Researcher: How does a binder grip a surface where greasy side chains lie among lysines, arginines and exposed backbone? The target is a type II toxin-antitoxin PemK/MazF family toxin from a gammaproteobacterium, and the binder is a nanobody.

Target: MTSSGSRFKPWDVVVVPFPYSDQATDKVRPAVVLSSPRHMQGTGVCYLAMVTSAANPRWPGDVPVSNLRGAGLPAPSVVRPAKIMTLNDSRIVKRLGALPKADQSHVVAAVRVFLAH

Starting nanobody: QVQLVESGGGLVQAGGSLRLSCAASGNISANSAVGWYRQTPGSQRELVATILLYRGRFAGNTNYVDSVKGRFTISGDNAKNTVYLQMSSLKPEDTAVYYCNLQDMFAPEDDEDDYWGQGTQVTVSS

Predicted structure:
């Protein structure tokens, strides 16, 4: 696997090893690719936001996934922009689908709130 | 409930090979991530390799941490509900307790659908 180009696009829903903040181990969970194609092509690194069950307690900035089938998710889910990680795209296990366009704008808005600027 | 039983650990010289097995029994989710993790004293468990059971089948969706790529192979046998970790070109730094983990990829994080085996010791002598 090479780091010279990305096989994934922004807003792809993928399965990755994702660290839990209070756990000793990574979990294999769904996430959304946030990073631009230019960044991924140049570095081989993806920025990812966690996808988790809508049954979990809500965090600030959670965005419900409005089209589960298009995202490849079998149950009600949210994107959690407050939980972002970076990962080499070689560590992505599988692509499930893509986040609907309306949800994308909500995720961008939430991420902007969490960034300094 | 799901039960996981690891086997195949042991003592081996550097450059050698071992094959770990993780036999799963019980009501296994059709959309599971099965992983091998390893842990040394004083450290957190590290995910080593993952294979997906997707729509009830092992479909070759695998992933590895960089330190084991090319040396370890994870595979699954649907008929036996067993996942294997073939380890070759073993190094002293591979010495650890190896744990099998099974999780529903889409379950709520807090519902603890994770299942762990008891662990099997792998010791690689130099």
């Amino acid at each position: 696997m090479t780091s010279s180009g990305s096989r994934f696009k922004p807003w792809d829903v993928v399965v990755v090893p994702f660290p839990y903040s209070d756990q000793a181990t990574d979990k294999v969970r769904p996430a959304v690719v946030l990073s631009s194609p230019r960044h991924m092509q140049g570095t081989g690194v993806c920025y990812l936001a966690m996808v988790t069950s809508a049954a979990n307690p809500r965090w600030p900035g959670d965005v419900p996934v409005s089209n589960l089938r298009g995202a490849g998710l079998p149950a009600p889910s949210v994107v959690r922009p407050a939980k972002i990680m970076t990962l080499n795209d070689s560590r992505i296990v599988k692509r499930l689908g893509a986040l609907p366009k309306a949800d994308q704008s909500h995720v961008v808005a939430a991420v902007r709130v969490f960034l300094a600027h | 409930q799901v039960q996981l039983v690891e086997s195949g650990g042991g003592l081996v010289q550097a450059g050698g090979s071992l094959r770990l097995s993780c036999a799963a029994s019980g009501n296994i989710s059709a959309n599971s991530a099965v992983g091998w993790y390893r842990q040394t004293p004083g450290s957190q468990r590290e995910l080593v390799a993952t294979i997906l059971l997707y729509r009830g089948r092992f479909a070759g969706n695998t992933n590895y941490v960089d330190s084991v790529k090319g040396r370890f192979t994870i595979s699954g046998d649907n008929a036996k509900n067993t996942v294997y970790l073939q380890m070759s070109s073993l190094k002293p730094e591979d010495t650890a307790v190896y744990y099998c983990n099974l999780q529903d990829m889409f379950a709520p994080e807090d519902d603890e659908d994770d299942y762990w085996g008891q662990g099997t010791q792998v010791t690689v002598s130099s």

Modeller: It has to cover the nonpolar patches without stranding the polar groups. Every structure and binding change here is computed, not measured. Numbering runs sequentially along each chain, and all changes are in the binder.

Researcher: Take Leu52 to Ser in CDR2 with Phe106 to Pro in CDR3: tighter, looser or the same?

Modeller: Much looser, by prediction, with no reliable pose. Leu52 rests on the target's Val15, Val93 and Lys94, and Phe106 on its Pro30, Leu73, Pro74 and Leu96. Both replacements probably leave nonpolar surface uncovered.

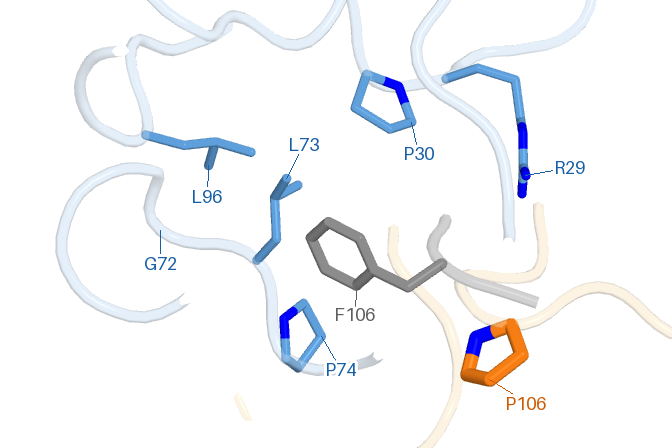
Phe106 to Pro, overlaid on the earlier pose near target Pro30, Leu73 and Leu96, with the old side chain gray, the new orange and target residues blue. Each close-up shows one of several predicted models, with close polar atoms joined by dashes; the text goes by what most predictions agree on, which may be fewer bonds.

Researcher: Might Leu52 to Phe with Phe106 to Gly bind more poorly?

Modeller: Yes, far poorer binding is expected, and the pose is uncertain. Glycine gives up the ring entirely, while phenylalanine may crowd position 52. The pair cannot separate these effects.

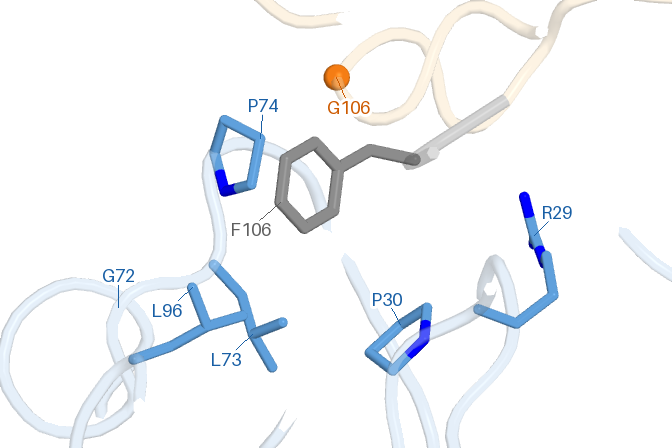
Phe106 to Gly, overlaid on the earlier pose near target Pro30, Pro74 and Leu96.

Researcher: Is Tyr54 to Asp with Met105 to Ser an upgrade?

Modeller: No, a large predicted downgrade, without a credible placement. Tyr54 in CDR2 lies against target Lys94 and Leu96. Met105 in CDR3 touches target Val15, and its backbone hydrogen-bonds to Arg29. Short polar replacements plausibly sacrifice that packing.

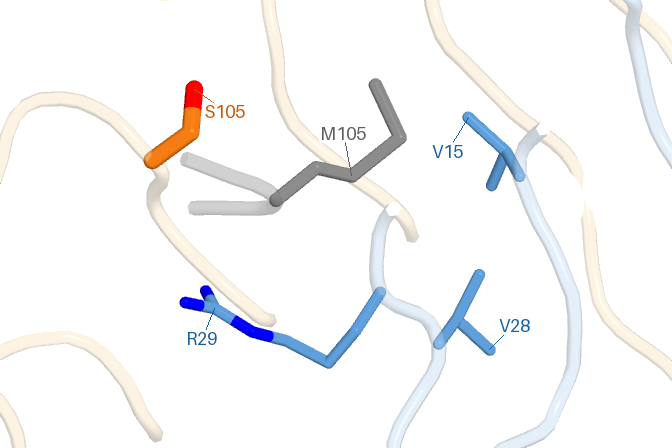
Met105 to Ser, overlaid on the earlier pose near target Val15, Val28 and Arg29.

Researcher: Should Tyr54 to Gln with Asp110 to Pro be avoided?

Modeller: Yes, modelled binding drops steeply and no dependable pose emerges. Asp110 only grazes target Asn56 and Pro57, but proline could distort CDR3. Losing the tyrosine ring could also be responsible.

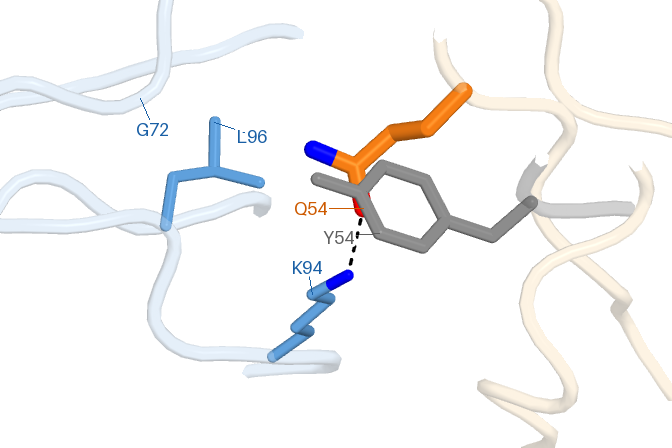
Tyr54 to Gln near target Gly72, Lys94 and Leu96.

Researcher: What affinity change is expected for Asn101 to Asp in CDR3?

Modeller: An increase, so this mutant becomes the incumbent. Asn101 has no lasting target contact, whereas aspartate forms a salt bridge with target Lys27, the likely source of the gain. Binder Met105 also reaches target Val28, while binder Tyr54 leaves Lys94.

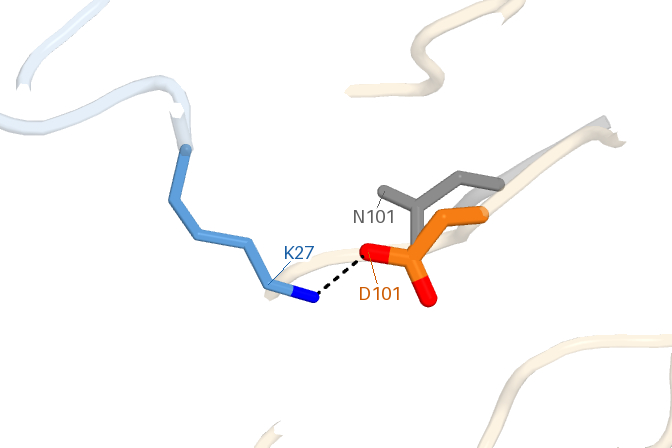
Asn101 to Asp beside target Lys27.

Researcher: Your verdict on Asp114 to Thr, later in CDR3?

Modeller: Predicted binding is much looser. Asp114 pairs with target Lys27 in the starting design but has no stable contact in the incumbent, and threonine merely brushes that lysine. Yet the pose shifts: binder Thr50 leaves target Val28, and binder Asn63 loses its hydrogen bonds to target Ser90 and Arg91. The aspartate may support the loop indirectly.

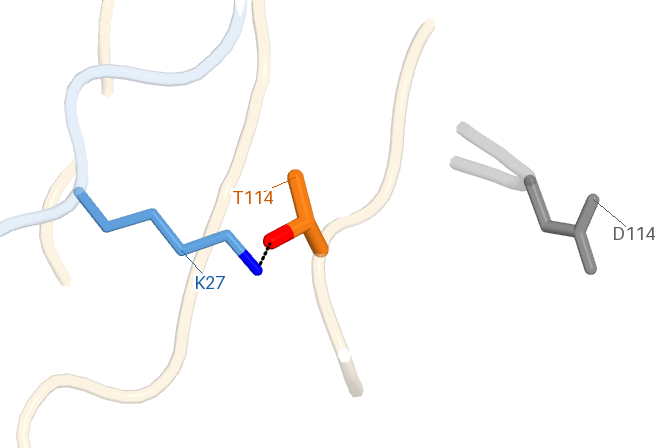
Asp114 to Thr near target Lys27, with the old binder overlaid on the new pose.

Researcher: Might Leu52 to Ser with Pro108 to Leu weaken binding?

Modeller: Yes, severely, in the prediction, which finds no trustworthy pose. Besides giving up Leu52's packing, this mutant removes a rigid CDR3 residue seated on target Ser53 and Ala55. Either loss could matter.

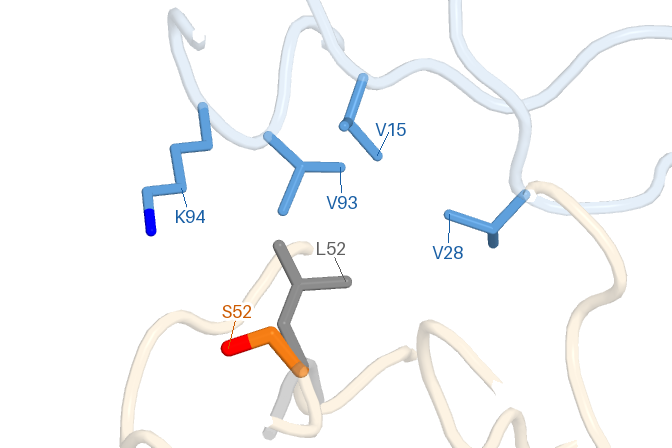
Leu52 to Ser, overlaid on the earlier pose near target Val15, Val93 and Lys94.

Researcher: Is Glu109 to Met in CDR3 an upgrade?

Modeller: No, a major computed downgrade, with the placement unresolved. Glu109 lies against target Tyr20 and Met50, and its backbone hydrogen-bonds to Asn56. Methionine looks reasonable for such neighbours, so these contacts don't explain the result.

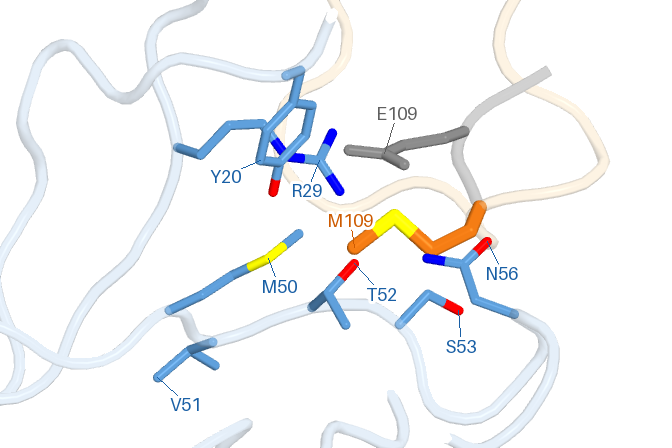
Glu109 to Met, overlaid on the earlier pose near target Tyr20, Arg29 and Met50.

Researcher: Should Leu52 to Phe on its own be avoided?

Modeller: Yes, expected binding falls sharply, leaving no convincing pose. This isolates position 52. Being hydrophobic is apparently not enough: the space by target Val15, Val93 and Lys94 seems to fit branched leucine better than a broad ring.

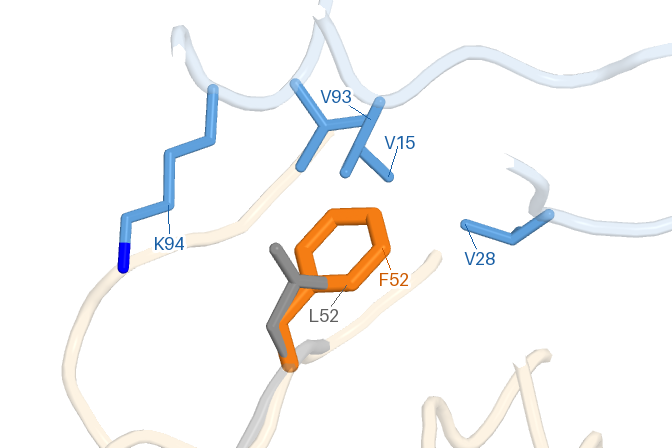
Leu52 to Phe, overlaid on the earlier pose near target Val15, Val93 and Lys94.

Researcher: What is expected from Ala33 to Val in CDR1 with Pro108 to Thr?

Modeller: A large decrease in predicted affinity, and no settled pose. Ala33 sits against target Val28, where extra bulk may not fit. Threonine could also loosen the loop beside target Ser53 and Ala55.

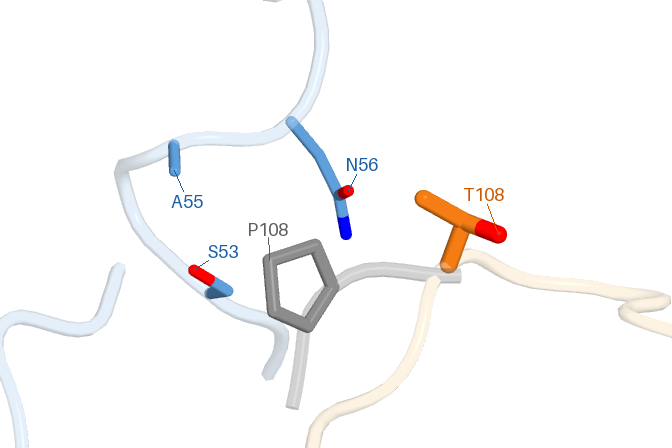
Pro108 to Thr near target Ser53, Ala55 and Asn56.

Researcher: Thr50 to Asn in CDR2 with Gln103 to His in CDR3: tighter, looser or the same?

Modeller: Looser, as modelled. Histidine keeps glutamine's contact with target Lys27 and its hydrogen bond to the Val28 backbone, and adds packing on Val28. But Asn50 hardly reaches that valine, which threonine touches directly. Binder Asn63 loses its hold on target Ser90 and Arg91, although binder Tyr54 gains contacts.

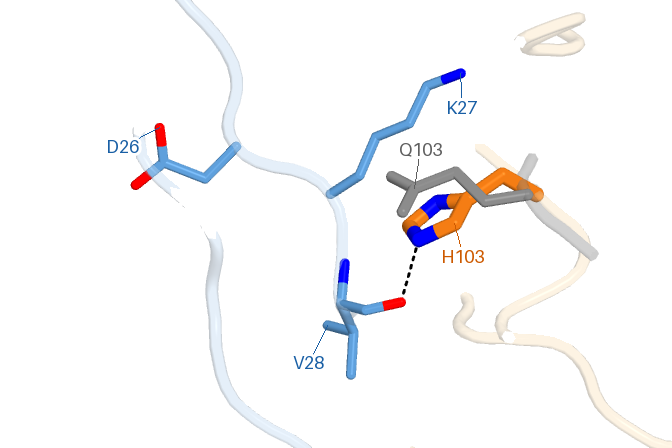
Gln103 to His beside target Asp26, Lys27 and Val28.

Researcher: Might Thr50 to Val with Gln103 to His bind more poorly?

Modeller: No, it is predicted to bind better, and both changes enter the incumbent. His103 behaves as before, Val50 stays against target Val28, and binder Tyr54 packs on target Lys94 and Leu96. Only position 50 differs from the previous mutant, suggesting that Val28 prefers a branched nonpolar partner to an amide. Histidine's own contribution remains unknown.

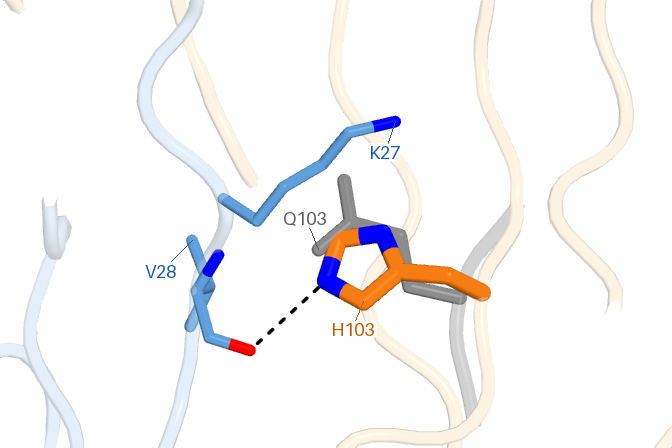
Gln103 to His beside target Lys27 and Val28.

Researcher: Is Asp101 back to Asn with Glu112 to Ile in CDR3 an upgrade?

Modeller: More of a sidegrade in predicted binding, so the incumbent stays. The salt bridges from Asp101 to target Lys27 and from Glu112 to target Arg29 disappear, while Ile112 settles against target Tyr20. The new packing may offset the lost charge pairing.

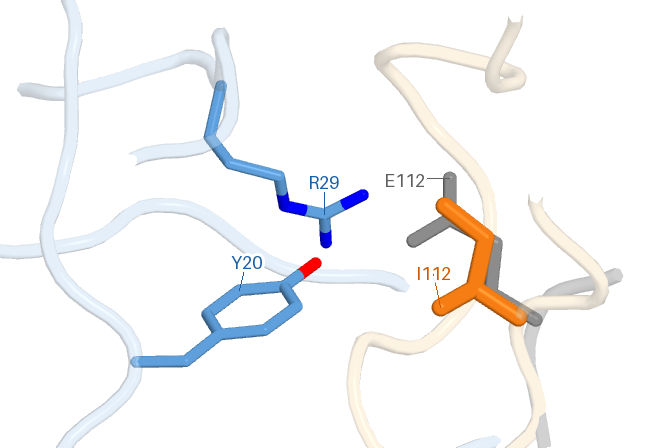
Glu112 to Ile near target Tyr20 and Arg29.

Researcher: Should Glu109 to Phe with Asp110 to Phe be avoided?

Modeller: No, computed binding improves, making this the incumbent. Glu109 by now has salt bridges to target Arg80 and Lys83. Phe109 forfeits them but spreads across target Tyr20, Arg29, Met50, Thr52 and Asn56, keeping the backbone bond to Asn56. Phe110 only skims the target's Ala55 to Pro57 loop. Binder Asn61 gains a hydrogen bond to the target's Val93 backbone, while binder Tyr54 and Ala107 lose contacts. Given methionine's result, a flat ring may be what suits position 109, but neither phenylalanine appears alone.

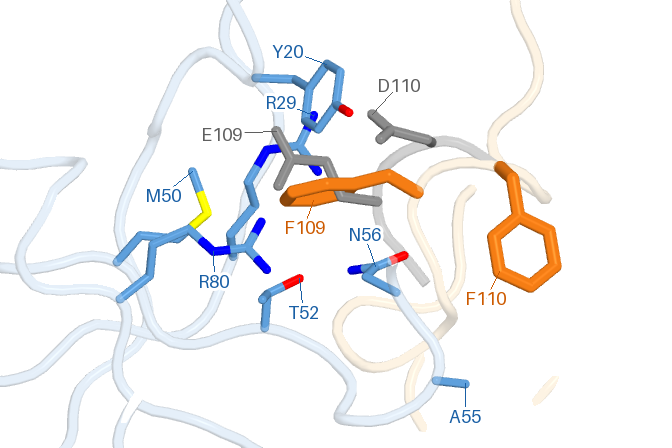
Glu109 to Phe and Asp110 to Phe near target Tyr20, Arg29, Met50 and Asn56.

Researcher: What affinity change is expected for Pro108 to Met?

Modeller: A decrease. Methionine keeps target Ala55 and gains a backbone hydrogen bond to Asn56, but leaves Ser53. Despite some new packing elsewhere, binder Asn61 and Met105 lose target Val93 and Val28, respectively. Proline probably shapes the loop, consistent with the leucine and threonine mutants.

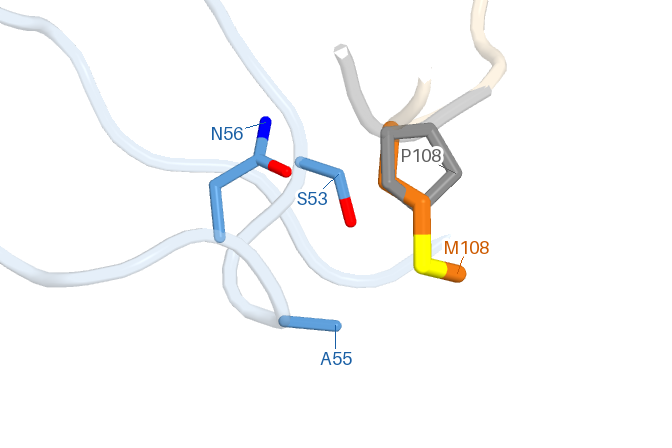
Pro108 to Met near target Ser53, Ala55 and Asn56.

Researcher: Your verdict on His103 to Asn with Asp113 to Val, both in CDR3?

Modeller: Looser, the prediction says. Asn103 retains target Lys27 and the bond to the Val28 backbone but no longer packs on Val28, and binder Asn61 loses target Val93. Neither residue at 113 engages the target steadily. The missing ring is a plausible cause, though an indirect effect of valine is possible.

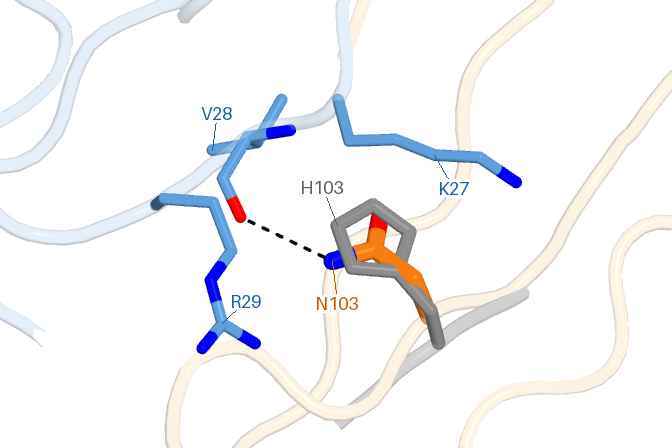
His103 to Asn near target Lys27, Val28 and Arg29.

Researcher: Which design comes out best overall?

Modeller: The one carrying Thr50 to Val, Asn101 to Asp, Gln103 to His, Glu109 to Phe and Asp110 to Phe. It is predicted to bind far better than the start, with a confidently modelled interface.

Final nanobody: QVQLVESGGGLVQAGGSLRLSCAASGNISANSAVGWYRQTPGSQRELVAVILLYRGRFAGNTNYVDSVKGRFTISGDNAKNTVYLQMSSLKPEDTAVYYCDLHDMFAPFFDEDDYWGQGTQVTVSS

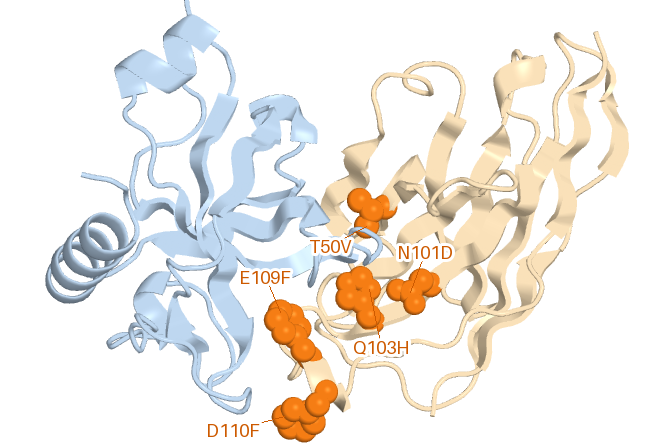
The final complex, with the target pale blue, the binder pale orange and side chains that differ from the start as orange spheres.

Researcher: So what does this target want from a binder?

Modeller: The predictions favor closely fitted packing. Target Val28 is surrounded by binder Ala33, Val50, His103 and Met105. Leucine suits binder position 52, against target Val93 and Lys94. Binder Phe106 covers the target's Pro30 and Leu73 patch, and Phe109 its Tyr20 and Met50 patch.

Around these, the favored design has acidic Asp101 and Glu112 facing target Lys27 and Arg29, although that charge pairing appears tradeable for packing. Its framework residues Tyr37, Asn61 and Asn63 hydrogen-bond to target backbone.

The predictions also favor keeping binder Pro108 and Asp114, probably for loop shape. They argue against phenylalanine at 52 and methionine at 109 and, less directly, against asparagine at 50 or replacing the large side chains at 54, 105 and 106 with smaller ones.